# Minibinder variants against peptide methionine sulfoxide reductase

The target was peptide methionine sulfoxide reductase from Actinomycetes.

Target sequence: MAEPLLDLLARVPTGWSAVRFAGARWGLRRTEAAGGRSVAVYAEELGGSGVVSANVYLTDAGAVLRPCEMPAERVLSFLRGWVPLEGPESRIG

Starting binder sequence: MSEEEEELLLDYMRIAFEVMEAVQKLVEKGGLSEKELEKEFKKIKKEYLKDIEKKVKKHGSKRLEKDVKRFSKRLDKEVEEFLDAQFN

Predicted structure:
Amino acid sequence: MAEPLLDLLARVPTGWSAVRFAGARWGLRRTEAAGGRSVAVYAEELGGSGVVSANVYLTDAGAVLRPCEMPAERVLSFLRGWVPLEGPESRIG
Amino acid sequence: MSEEEEELLLDYMRIAFEVMEAVQKLVEKGGLSEKELEKEFKKIKKEYLKDIEKKVKKHGSKRLEKDVKRFSKRLDKEVEEFLDAQFN
Repeated sequence: MAEPLLDLLARVPTGWSAVRFAGARWGLRRTEAAGGRSVAVYAEELGGSGVVSANVYLTDAGAVLRPCEMPAERVLSFLRGWVPLEGPESRIG
Repeated sequence: MSEEEEELLLDYMRIAFEVMEAVQKLVEKGGLSEKELEKEFKKIKKEYLKDIEKKVKKHGSKRLEKDVKRFSKRLDKEVEEFLDAQFN
């Protein structure tokens, strides 16, 4: 089963974050309106032309994804695949 | 696409978001007209971005300057649309 949209959205910090996706660095932005019922997600690739842009509306029936002039799968792929820009420098053990 | 260019661009993006937040807070306080808010936006943008724009210029990369200009124009457009929505 695919990961639910709400779970994917919950991973995105509110505000601006520097992230990595598909071998590139991106700026990722999450903003909220209407008391949190509307969430805007915007990401832009550094050094390239990649853009991810969508609104997510949080309703009683669940989250509704509204991509901005792009396929929903582009947005979902980004939401599944981004990682924080800070590298795996922590040593365990 | 050097790591240095990317760091400068990321810094620019972060500060541009801070400019947008500052404008949003001014609107929330109320008491300013759309024209006054546009003036304040230009002032905030110049103040917040002056140091990073100096670093971008000193670096001298045409690619970096092009990307910074693109983000600067996007910020202008986003603020314009935000203010228009508040007053129309």

All structures and binding outcomes reported here were computed; none was measured.

## R14->E + F71->E

R14->E + F71->E, in binder helices 1 and 3, reduced predicted binding, leaving the starting design as the incumbent. R14 had rested against target W16, and F71 against target E44, but the mutant could not be placed reliably. Glutamate at 71 may have repelled E44, although the edits were not separated.

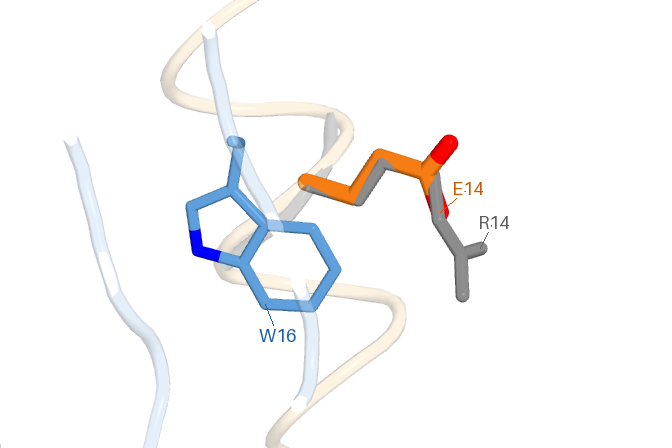
R14->E overlaid on the earlier pose near target W16, with the old side chain gray, the new one orange and target residues blue. Dashes in these pictures mark polar contacts in a single prediction; some don't hold up in repeat predictions, and the text doesn't count them.

## R14->K + F71->Q

The R14->K + F71->Q mutant was predicted to bind better and became the incumbent. K14 preserved the contact with target W16, while Q71 hydrogen-bonded to target E44. An amide plausibly suited that carboxylate better than a nonpolar ring, though either edit could have supplied the gain. Binder M1 lost contact with target G47.

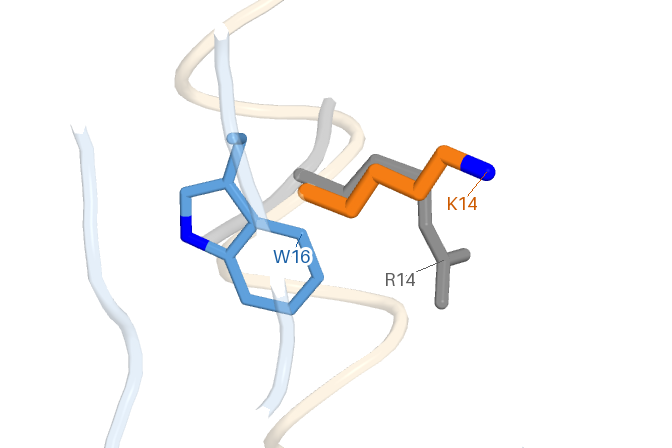
R14->K beside target W16.

## K14->W

With K14->W, the modelled interaction became much weaker, and lysine was retained. K14 had lain against target W16, whereas the mutant had no dependable binding geometry. A rigid indole may have been harder to accommodate there than the flexible chain of lysine or arginine.

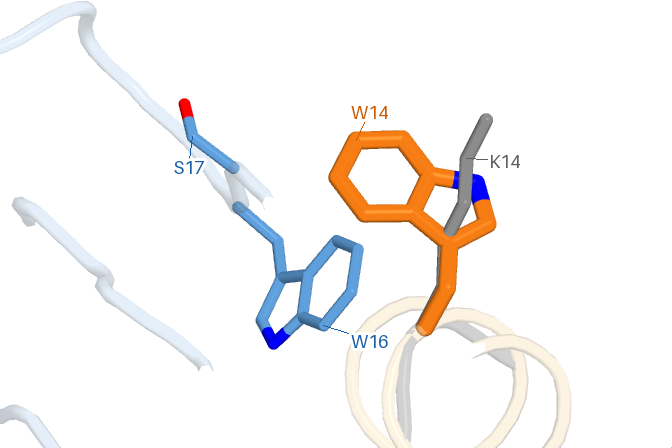
K14->W overlaid on the earlier pose, with target W16 and S17.

## M13->A + K35->E

Predicted binding fell sharply with M13->A + K35->E, and both edits were dropped. M13, in helix 1, had spanned target W16 and L46, while K35, in helix 2, had no consistent partner. No reliable complex emerged. Losing methionine's hydrophobic reach was the likelier cause, but the charge reversal could have contributed.

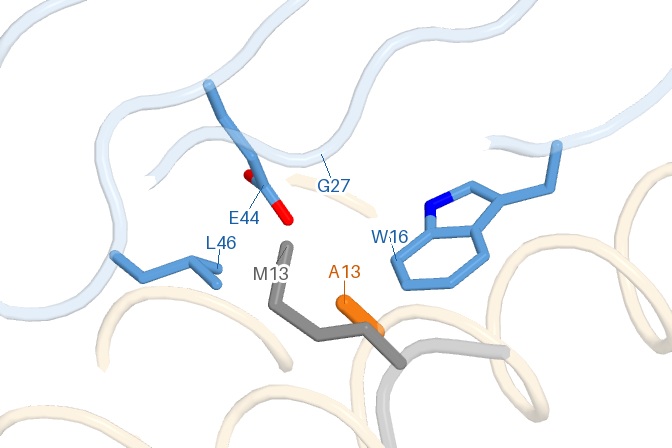
M13->A with target W16, G27, E44 and L46.

## Q71->F + R74->K

The helix 3 mutant Q71->F + R74->K was inferior by the score and was set aside. F71 replaced a hydrogen bond to target E44 with simple packing. K74 kept arginine's salt bridge to E44 and contact with target Y42, adding a hydrogen bond to the latter, and binder R70 also paired with E44. The loss of glutamine's polar bond may have outweighed these additions.

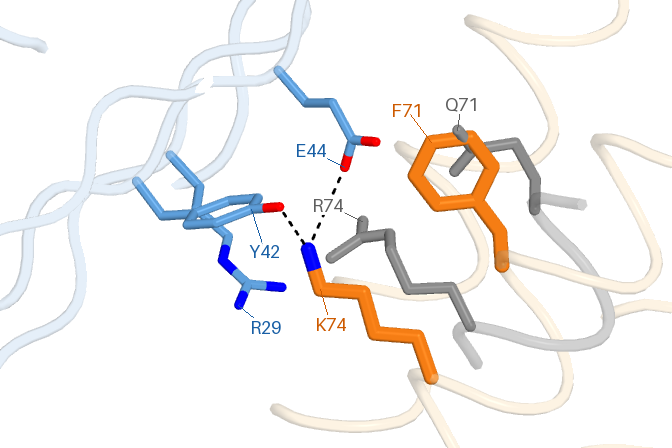
Q71->F + R74->K with target R29, Y42 and E44.

## E7->D

E7->D improved predicted binding and was carried forward. In helix 1, E7 had only grazed target R25 and P88, whereas D7 formed a salt bridge with R25. The shorter side chain may have held its charge in position more readily. Binder E3 also gained a backbone hydrogen bond to R25, and binder R70 a salt bridge to target E44.

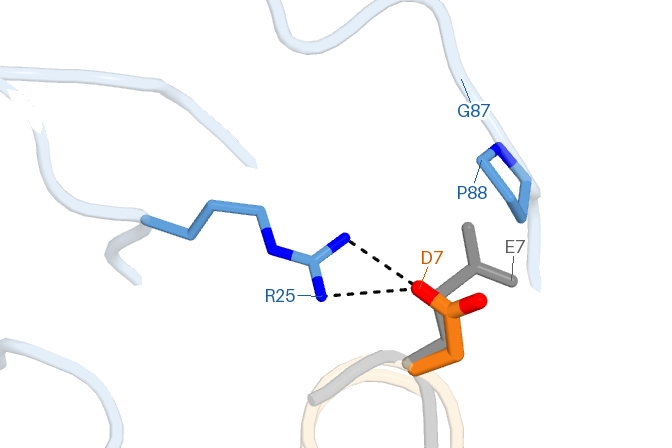
E7->D with target R25, G87 and P88.

## E3->D

E3->D left predicted binding essentially unchanged, so the incumbent stood. At this position near the start of helix 1, both residues hydrogen-bonded to target R25 through the backbone, which probably made side-chain length unimportant.

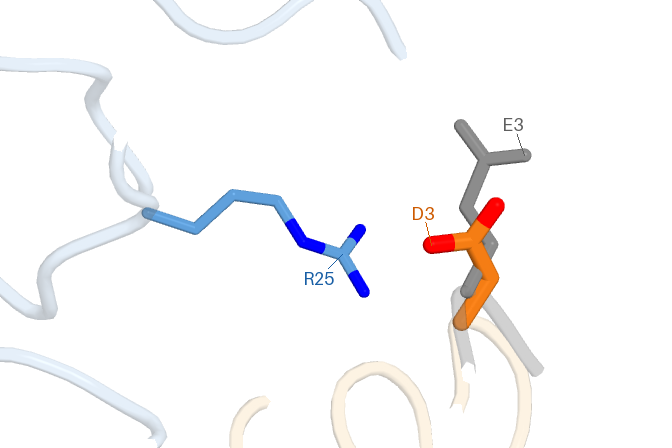
E3->D beside target R25.

## D7->E + E78->Q

The D7->E + E78->Q mutant was predicted to bind far worse and was discarded. E7 maintained the salt bridge to target R25. In helix 3, neutral Q78 exchanged a salt bridge with target R29 for a hydrogen bond and touched target Y42.

The binder also shifted: its E3 lost the bond to R25, and its R70 left target E44 for the backbone of target G48. Removing the charge at 78 was a plausible cause, confounded by reversal of the favorable edit at 7.

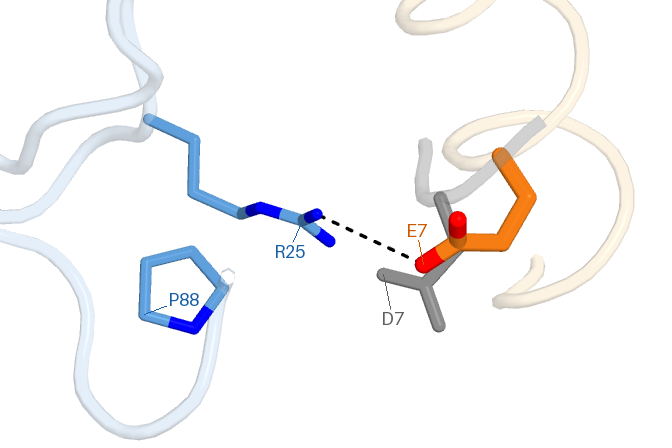
D7->E with target R25 and P88.

## D7->E + M13->Q

D7->E + M13->Q greatly weakened the modelled interaction, and neither edit was kept. D7 had paired with target R25, and M13 had contacted target W16 and L46; the mutant's placement was uncertain. Glutamine approaches methionine in length, but its polar tip probably suited this hydrophobic patch poorly. The edit at 7 may have added to the loss.

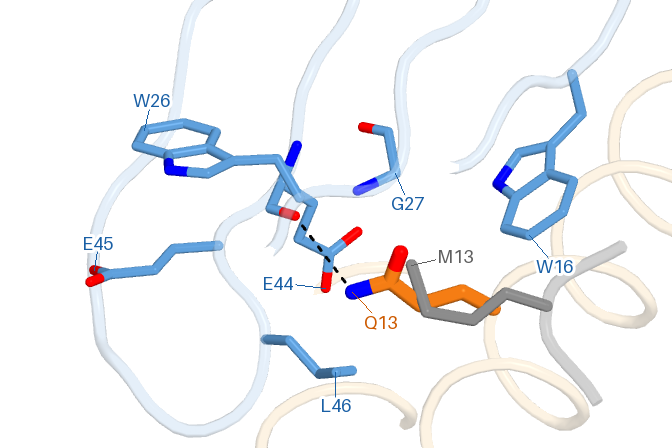
M13->Q amid target W16, W26, G27, E44, E45 and L46.

## E6->G + R74->K

Superior by the score, E6->G + R74->K became the incumbent. In helix 1, E6 had formed a salt bridge with target R25 and leaned on target L46, while G6 scarcely reached either. K74 retained arginine's hydrogen bond to target Y42 and salt bridge to target E44, but packed against E44 instead of Y42.

The close approach between R74 and the like-charged target R29 also disappeared, which may have helped. However, R74->K had accompanied a loss when paired with Q71->F, and neither edit was tested alone.

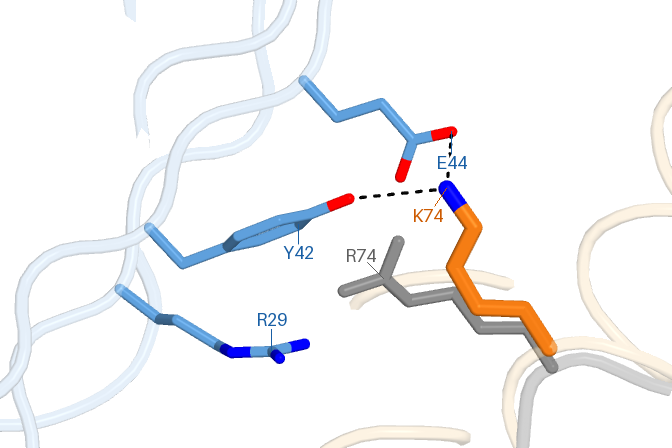
R74->K with target R29, Y42 and E44.

## S2->E + K74->F

Predicted binding was reduced by S2->E + K74->F, and the incumbent remained. S2, in the binder's N-terminal loop, had made a backbone hydrogen bond to target R25, which E2 merely brushed. F74 lay against target Y42 but could supply neither lysine's hydrogen bond to it nor the salt bridge to target E44. Polar contacts lost at either position could have explained the decline.

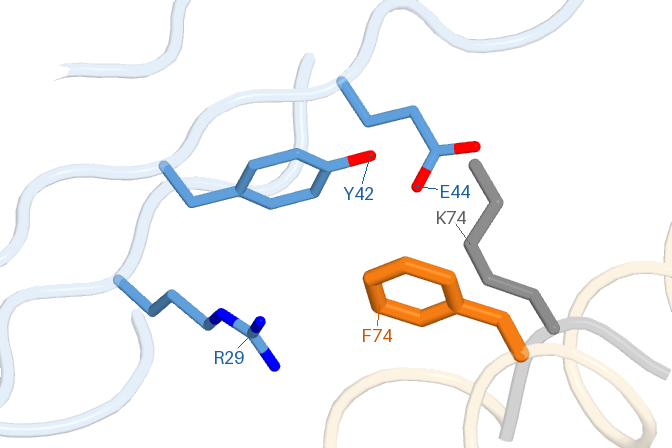
K74->F with target R29, Y42 and E44.

## K14->W in the later background

Applied to the current incumbent, K14->W weakened the modelled interaction and was rejected. W14 kept lysine's contact with target W16 and reached target P88, while binder D7 and D11 gained salt bridges to target R91. These added contacts did not explain the result, but tryptophan had now been disfavored in two backgrounds.

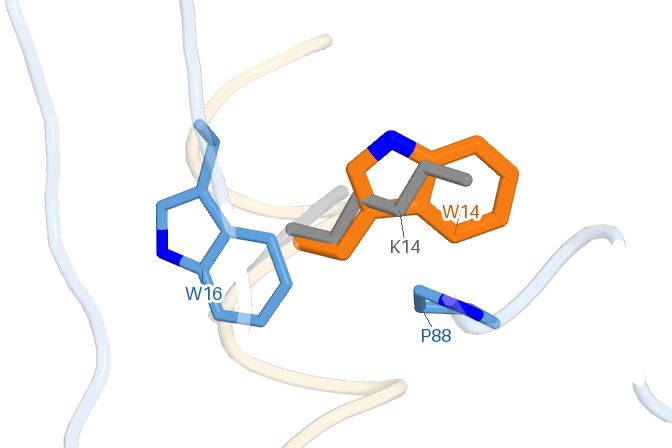
K14->W with target W16 and P88.

## E78->L

E78->L greatly reduced predicted binding, so glutamate stayed. Leucine hardly touched target R29, the former salt-bridge partner, and binder K74 lost its hydrogen bond to target Y42. This single edit, consistent with the earlier mutant containing Q78, suggested that negative charge mattered here.

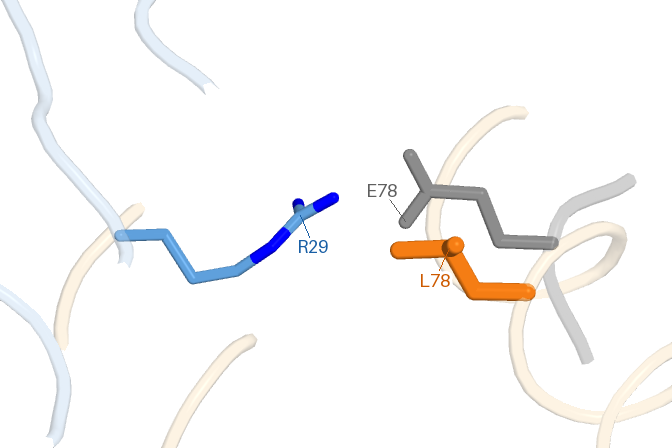
E78->L beside target R29.

## V23->T + A85->K

The V23->T + A85->K mutant was predicted to bind about as well as the incumbent and was not adopted. Neither position, in helices 1 and 3 respectively, engaged the target consistently before or after editing, which probably accounted for the tolerance.

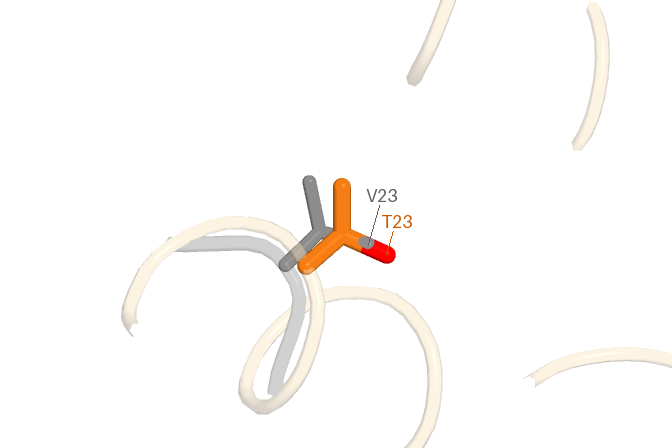
V23->T, with no target residue near enough to be drawn.

## L9->Y

L9->Y proved far inferior by the score, and leucine was retained. Both side chains reached target L46 from helix 1, but in the mutant binder M13 lost contact with L46, and binder R63 lost its hydrogen bond to the backbone of target G47. The larger ring appeared to disturb neighboring interactions.

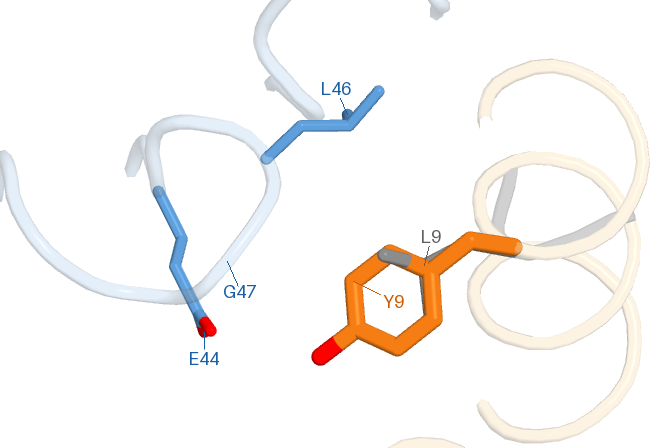
L9->Y with target E44, L46 and G47.

## M13->K + K14->L

With M13->K + K14->L, the binder was predicted to bind much worse, and the incumbent was kept. M13 had fitted against target W16, E44 and L46, and K14 against W16. The mutant yielded no trustworthy arrangement. Placing a charge between W16 and L46 was probably costly despite the nearby E44, although leucine's effect was not isolated.

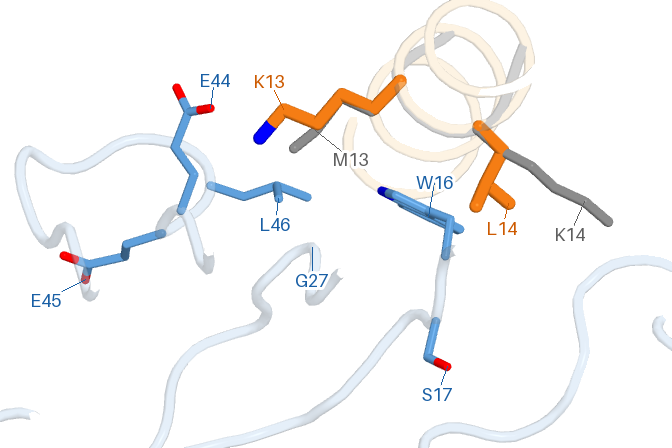
M13->K + K14->L overlaid on the earlier pose, with target W16, S17, G27, E44, E45 and L46.

## E6->G + E7->D + R14->K + F71->Q + R74->K

The best design in the series carried these five edits and was predicted to bind far better than the starting design, with a confidently modelled interface.

Final binder sequence: MSEEEGDLLLDYMKIAFEVMEAVQKLVEKGGLSEKELEKEFKKIKKEYLKDIEKKVKKHGSKRLEKDVKRQSKKLDKEVEEFLDAQFN

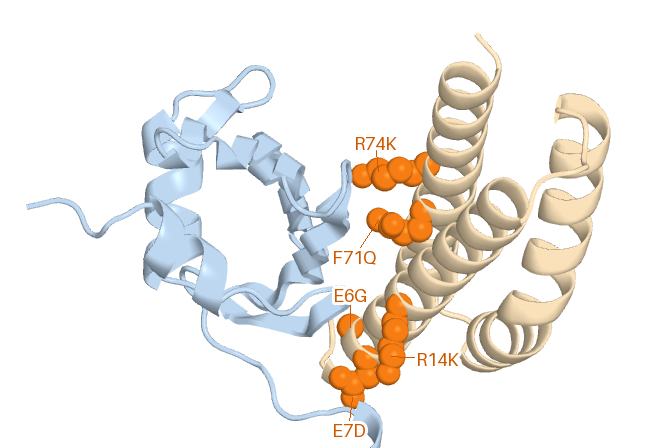
The final complex, with the target pale blue, the binder pale orange and side chains differing from the start as orange spheres.

The predictions favored a hydrophobic face on binder helix 1, with L9, L10, M13 and F17 covering the target surface around W16 and L46. L10 and F17 were never varied, and M13 only alongside other edits, so their individual importance remained an inference. At binder position 14, a flexible, basic side chain was preferred beside W16.

Around this patch, the predictions favored matched polar partners: aspartate at binder position 7 for target R25, glutamate at 78 for target R29, an amide at 71 for target E44, and a positive hydrogen-bond donor at 74 for target E44 and Y42. Binder R63 added a bond to the backbone of target G47, while the salt bridge from position 6 appeared dispensable.

Single edits argued against tyrosine at binder position 9, tryptophan at 14 and leucine at 78. Less directly, paired edits argued against small, polar or charged replacements for M13, an acid at 14 or 71, and phenylalanine at 71 or 74.